The target was a DUF3489 domain-containing protein from Roseobacteraceae.

Target sequence: MTEQQSQPLKTDHAKPRPSKLAGRTKSGELCKLLSRRSGATVAQLQSKLDWQPHTIRAAISRLRKAGVTIDLDRSGRSPRYRIVSHGADQ

Starting minibinder: NLYAYYRLRYLLRNGLPSAAAAQEAFELLVELANDYDRRMRRAGRRTRRLRRFLRLVDRASRMYEESGDTPAGRRRVLRAFRRAFRIIENQ

The two are predicted to dock like this:
Amino acid sequence: MTEQQSQPLKTDHAKPRPSKLAGRTKSGELCKLLSRRSGATVAQLQSKLDWQPHTIRAAISRLRKAGVTIDLDRSGRSPRYRIVSHGADQ
Amino acid sequence: NLYAYYRLRYLLRNGLPSAAAAQEAFELLVELANDYDRRMRRAGRRTRRLRRFLRLVDRASRMYEESGDTPAGRRRVLRAFRRAFRIIENQ
């Protein structure tokens, strides 16, 4: 079974940014973490992706620009980002 | 990365008149930060200037996250971005 490549996010997930921003290869992981019911804090994303906080926030900015609806819940100690699932629709 | 530098300078000079301009400026600032950090890491040099720049970029990213899409928020973001940019503007 070789369907691992069936996800056109392509093997490297996410394209590199023209800015030479490291970590774009982890954009698929970012989306996965943000798709969880609880979402993720910047600290959790930083730990999982090994990205600096400003890199995480810029990647989230790019997702929003691309049409993904990402909510920011500020009710806890740390802001928590979560993809609202309707953004998966065109 | 001369493109990101001059493009960001242009956007900051124009005062971030829209959410789109602020978003582009934010992404460029982060791009410059990562590029500078990578260059210095490869050179085996981590300077106080680089550390201060990265700290200001991180602070600016928090300001961007907090400020929402209001004119007042964009003004705060603009000041934070200009403060960070000033570190690298003075070679």
């Amino acid at each position: 079974m070789t369907e691992q490549q069936s996800q056109p996010l392509k093997t490297d997930h996410a394209k590199p940014r023209p800015s030479k921003l490291a970590g774009r290869t982890k954009s698929g992981e970012l989306c996965k973490l943000l798709s969880r019911r609880s979402g993720a804090t910047v600290a959790q994303l930083q730990s999982k992706l090994d990205w600096q906080p400003h890199t995480i926030r810029a990647a989230i900015s790019r997702l929003r620009k691309a049409g993904v609806t990402i909510d920011l819940d500020r009710s806890g100690r740390s802001p928590r980002y979560r993809i609202v699932s309707h953004g998966a629709d065109q | 990365n001369l493109y990101a530098y001059y493009r960001l300078r242009y956007l900051l000079r124009n005062g971030l008149p829209s959410a789109a301009a602020a978003q582009e400026a934010f992404e460029l600032l982060v791009e410059l930060a990562n590029d500078y950090d990578r260059r210095m890491r490869r050179a085996g040099r981590r300077t106080r200037r680089l550390r201060r720049f990265l700290r200001l970029v991180d602070r600016a990213s928090r300001m961007y996250e907090e400020s929402g899409d209001t004119p007042a928020g964009r003004r705060r973001v603009l000041r934070a971005f200009r403060r960070a940019f000033r570190i690298i503007e003075n070679q």

All structures and binding outcomes here were model predictions, and experiments might show otherwise.

Consider the first candidate, with the binder replacements E31D and E65Y. Its predicted affinity fell far below that of the parent sequence, meaning the best design so far. E31 had no steady contact, but E65 had formed a salt bridge with target R57, hydrogen-bonded to target Y81 and touched target L72. The candidate could not be placed reliably, so the loss of E65 was only the likelier cause.

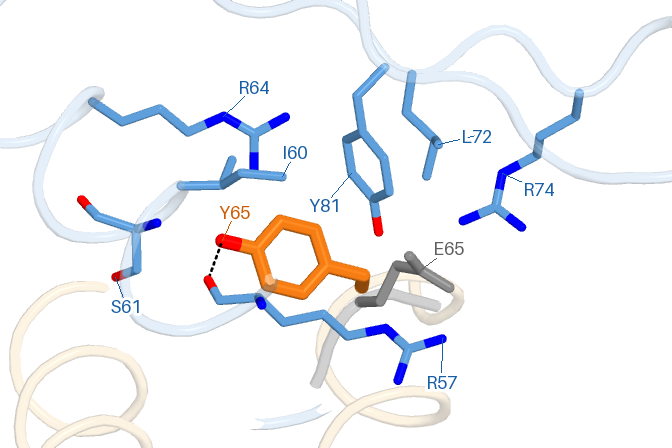
E65Y near target R57, L72 and Y81, with the old side chain gray, the new one orange and target residues blue. In every panel, a dashed line is a polar contact in that particular model; only those that persist from model to model count as bonds in the text.

For binding to the target, D35E with E65K was predicted to be severely detrimental. D35 had no lasting contact, and again no trustworthy arrangement emerged. A lysine facing target R57 would plausibly turn attraction into repulsion, although neither replacement was tested alone.

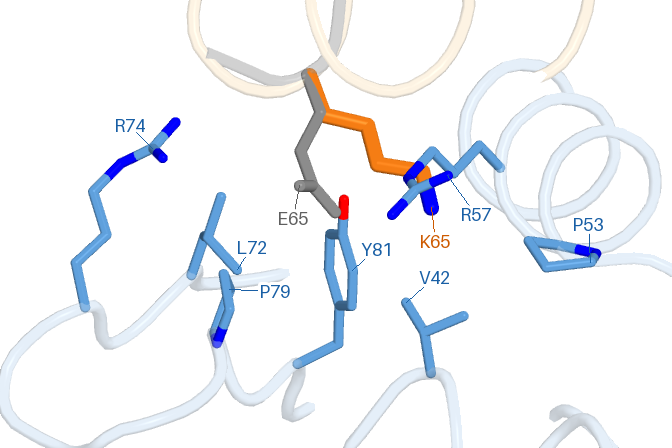
E65K laid onto the parent's pose, near target R57, R74 and Y81.

R62D versus the parent sequence: the predicted advantage went to the parent. Binder R62 had rested against target R57, and aspartate made a salt bridge there. However, binder D58 lost its own bridge to that arginine, and binder S61 lost its packing against it. The new pairing apparently cost more than it supplied.

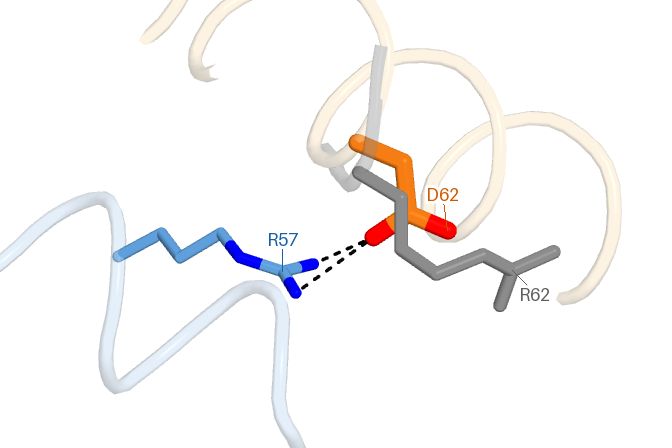
R62D beside target R57.

The D37M candidate was expected to associate with the target about as readily as the parent sequence, and was not kept. In the binder's second helix, a hydrogen bond to target Q52 became a packing contact, while elsewhere binder E65 lost touch with target L72. The hydrogen bond seemed dispensable.

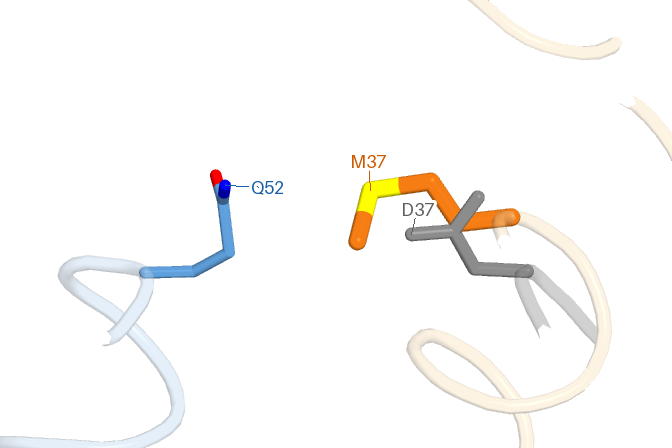
D37M beside target Q52.

Introduced together, E31M and R62N compromised the computed affinity. Neither side chain at binder position 31 held a steady contact. N62 hydrogen-bonded to target R57, but binder D58 again lost its salt bridge, suggesting that the two positions competed for one arginine.

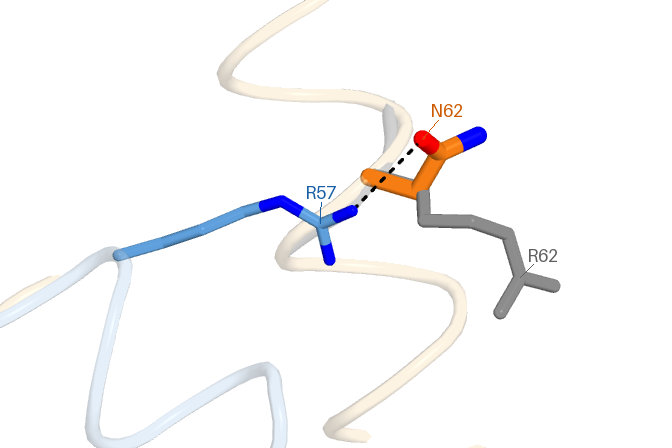
R62N beside target R57, with the parent laid onto the new pose.

The short version for N34D with E66R: likely better binding, by prediction. N34, in the second helix, had hydrogen-bonded to target T55. Aspartate bonded to both target H54 and T55, and binder A33 settled against that histidine. Position 66, in the third helix, only grazed target R74 before and after. A carboxylate is a strong hydrogen-bond acceptor, which might explain the gain, but the replacements were not separated here. Both were carried into the new parent sequence.

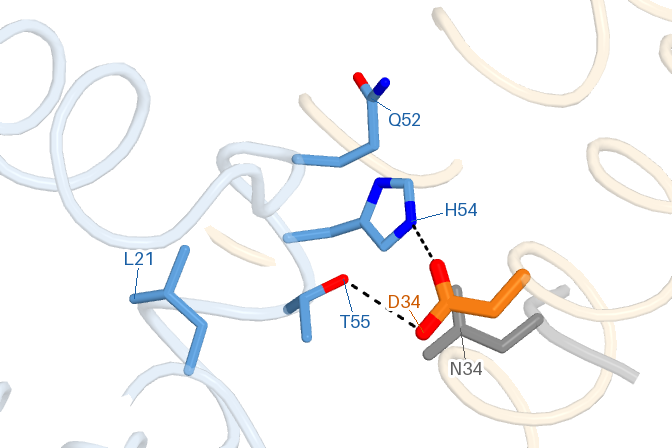
N34D among target L21, Q52, H54 and T55.

Consider next L16V, in a binder loop. It lowered the modelled affinity relative to the parent sequence. Neither leucine nor valine steadily touched the target, so the contacts offered no explanation.

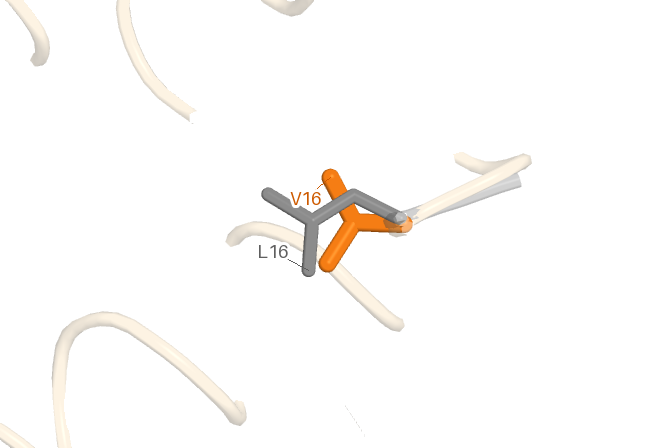
L16V with the parent laid onto the new pose and no target residue close enough to draw.

For predicted binding, E27F was roughly neutral, and the parent sequence stayed. E27, in the second helix, had leaned on target R62, and the larger ring also reached target A58 and S61. Contacts appeared elsewhere too, but binder Q23 lost its hydrogen bond to target S61 and binder F26 drew away from that serine. Gains and losses may have cancelled.

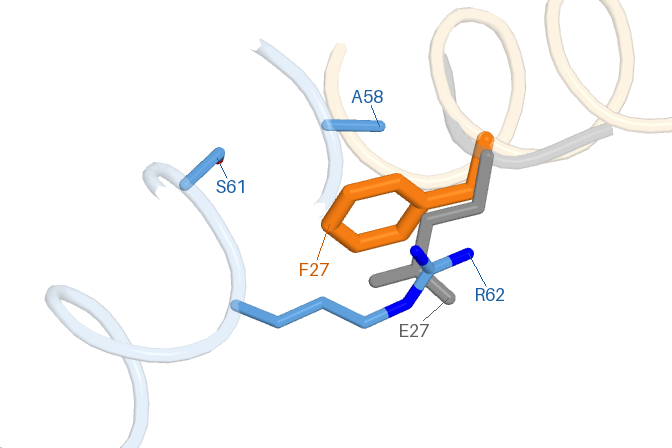
E27F beside target A58, S61 and R62.

Q23E versus the parent sequence: a large computed advantage to the parent. Q23, also in the second helix, had hydrogen-bonded to target S61 and lain against target K65. Glutamate made only a salt bridge with the lysine. In this arrangement, the charge pair was apparently a poor substitute for the neutral amide's contacts.

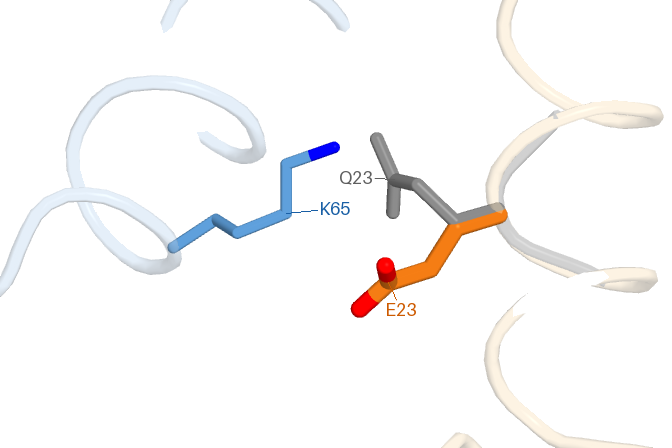
Q23E beside target K65, with the parent laid onto the new pose.

The candidate carrying E27D and G68P was predicted to associate less readily than the parent sequence. D27 turned a packing contact with target R62 into a salt bridge, while binder F26 lost contact with target S61. Loop position 68 had no steady partner either way. Proline restricts a backbone far more than glycine, but this comparison could not assign the blame.

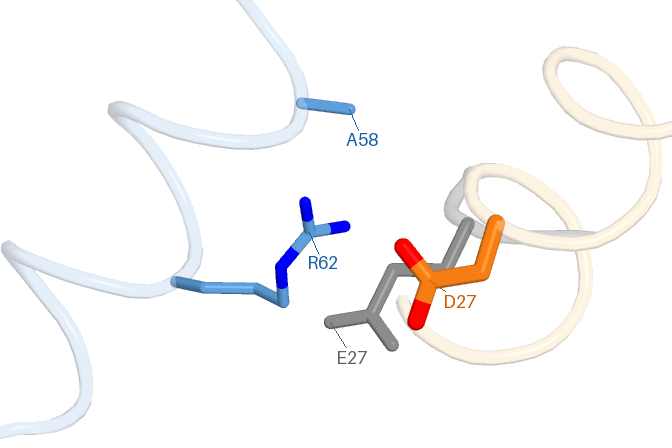
E27D beside target A58 and R62.

Introduced alone, E27D improved the predicted affinity and was carried into the parent sequence. This implicated G68P in the preceding result. The binder also sat differently: the shorter acid left target R62, lay against target S61 and formed a salt bridge with target R64. Binder E31 now touched target A58 and hydrogen-bonded to target S61, and binder V30 met target R57. Binder Q23 gave up its former contacts, and binder F26 left target A58. The benefit probably came from this whole rearrangement.

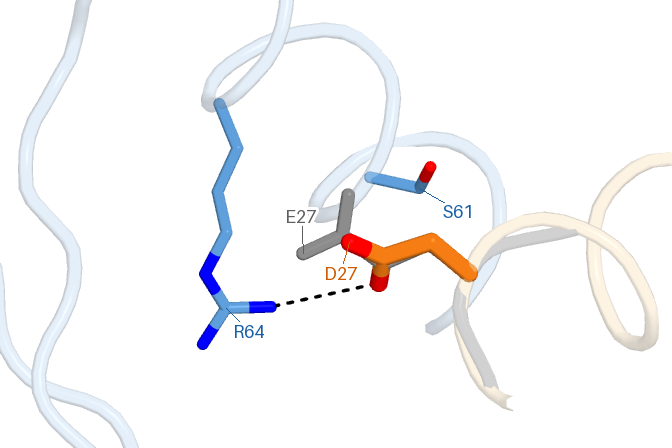
E27D beside target S61 and R64, with the previous parent laid onto the new pose.

In short, for A4L with N14R, the prediction was much worse binding. Both positions lay in the binder's first helix, without steady target contact before or after. Yet the binder moved, D27 traded target R64 for target R62, and V30 left target R57. The contacts did not reveal why these replacements should move it.

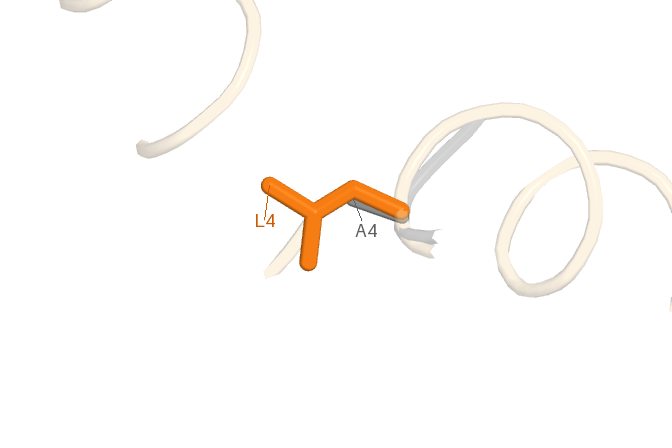
A4L with the parent laid onto the new pose and no target residue in drawing range.

Now take Q23W. Relative to the parent sequence, it sharply lowered the expected affinity. Q23 by now only brushed target R64, whereas tryptophan lay against target K65. The binder slid, and D27 again exchanged target R64 for target R62. Accommodating the bulky ring may have cost the more favorable arrangement.

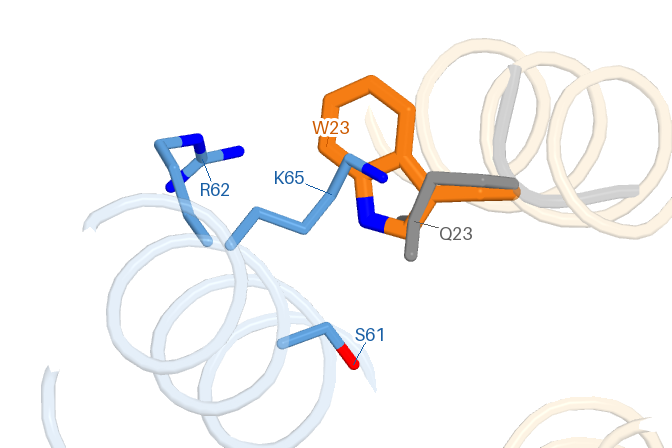
Q23W near target S61, R62 and K65, with the parent laid onto the new pose.

For modelled binding, E65I was strongly detrimental. From the third helix, E65 had formed a salt bridge with target R57, a hydrogen bond with target Y81 and a backbone hydrogen bond with target R74, while nestling against target L72 and P79. Isoleucine merely touched target R57 and I60. Binder D27 also lost its bridge to target R64, and binder Y64 its backbone bond to target R74. Together with the tyrosine and lysine candidates, this suggested that the site needed glutamate's charge and hydrogen bonding.

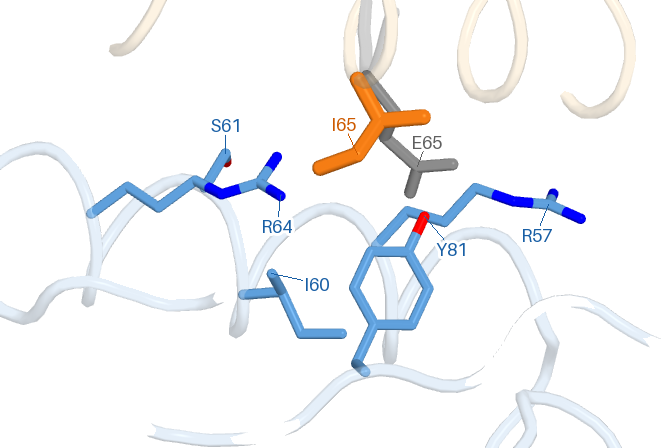
E65I near target R57, I60 and Y81, with the parent laid onto the new pose.

L16V with R62N versus the parent sequence: a predicted tie, and neither was kept. Position 16 still had no steady contact. Binder R62 had only skimmed target R57, and asparagine hydrogen-bonded to it, this time without displacing binder D58. That might explain why R62N was now tolerated, though the tolerance of L16V remained unexplained.

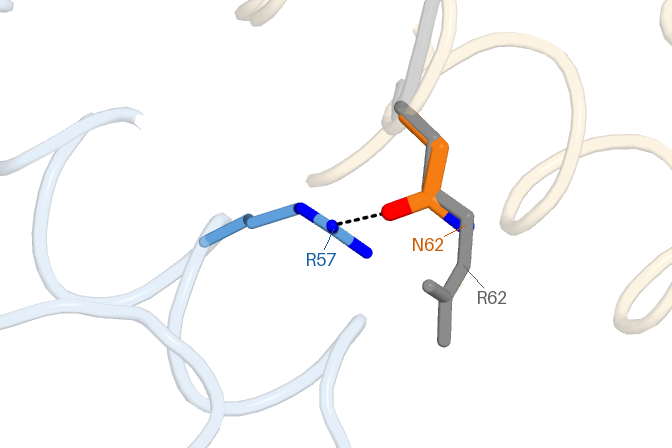
R62N beside target R57.

With E31K and D34N, the binder was computed to associate far less readily than the parent sequence. E31 had contacted target A58 and S61 and formed a salt bridge with target K65, whereas lysine found no steady partner. D34 had bridged to target R62, whereas asparagine only hydrogen-bonded to target H54 and T55. The binder moved, and D27 lost target R64. Removing two acids from opposite a basic surface was a plausible cause, though their shares were unknown.

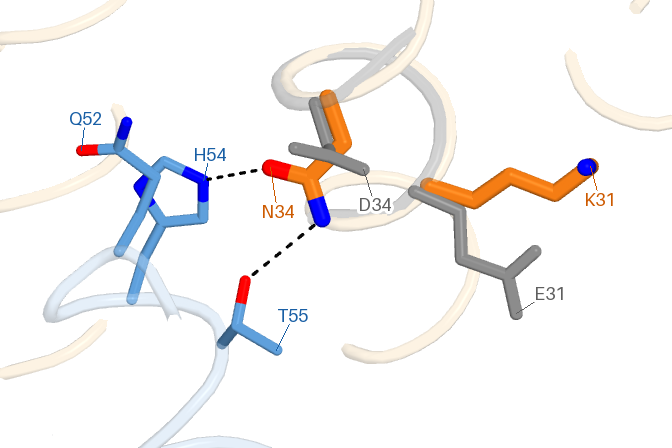
D34N and E31K with target Q52, H54 and T55, and the parent laid onto the new pose.

Introduced into the binder, D27L compromised the predicted affinity. Leucine could not keep the salt bridge to target R64 and settled against target A58 and R62. As the binder repositioned, E31 lost target A58 and S61, and V30 lost target R57. Since glutamate had also fared worse than aspartate here, both charge and short reach seemed to matter.

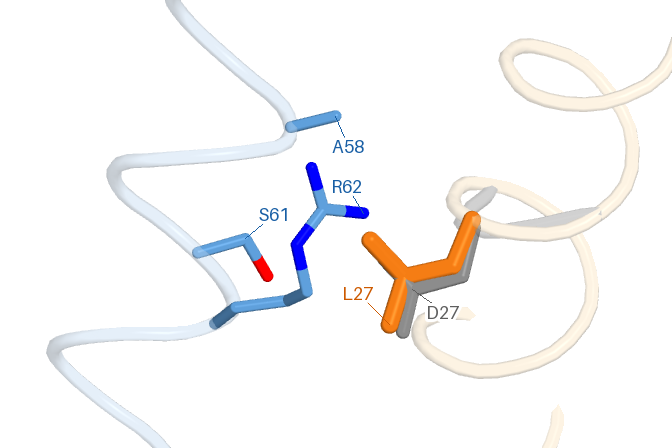
D27L near target A58, S61 and R62, with the parent laid onto the new pose.

The short version for R66E: likely no change in predicted binding, so R66 stayed. Arginine had hardly reached target R74 and P79, and glutamate rested against the proline. This reversal suggested that N34D had supplied the earlier joint gain, although the binder had changed position since then.

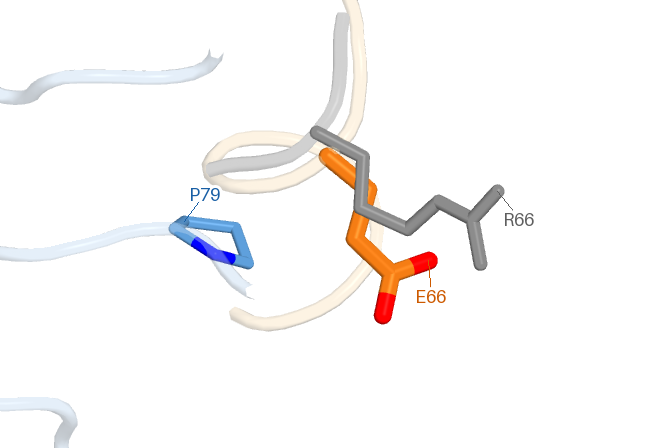
R66E beside target P79.

The best design overall carried E27D, N34D and E66R. It was predicted to bind far better than the starting sequence, with a confidently modelled interface.

Final sequence: NLYAYYRLRYLLRNGLPSAAAAQEAFDLLVELADDYDRRMRRAGRRTRRLRRFLRLVDRASRMYERSGDTPAGRRRVLRAFRRAFRIIENQ

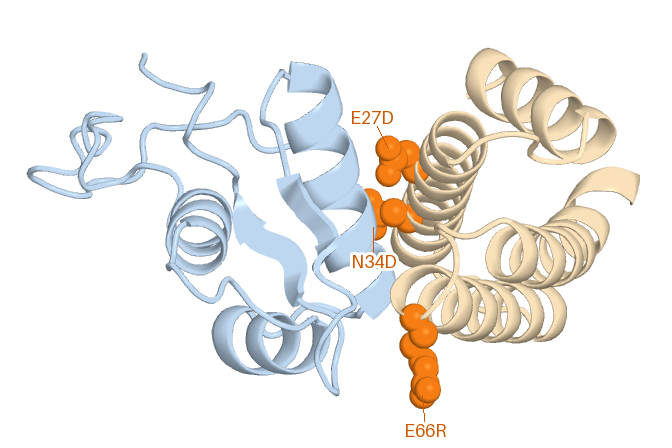
The final complex, with the target pale blue, the binder pale orange and side chains that differ from the start as orange spheres.

The predictions favored a binder that met this target's basic residues with precisely placed acids. In the second helix, that meant a short aspartate at 27 for target R64, glutamate at 31 for target S61 and K65, and aspartate at 34 for target T55 and R62. In the third helix, it meant aspartate at 58 and especially glutamate at 65, both paired with target R57, with the glutamate also bonded to target Y81. The binder's hydrophobic F26, V30 and L54 lay along target H54, R57 and A58, and its loop residue D69 paired with target R74, though none of these four was varied. Binder positions 37 and 66 tolerated the replacements tried.

The predictions disfavored removing the acid at 65, removing those at 31 and 34 together, leucine at 27, glutamate or tryptophan at 23, proline at 68, and replacements at 62 that displaced binder D58. Positions away from the interface were not automatically safe, and a new salt bridge was no assurance of better predicted binding when it came at the expense of existing contacts.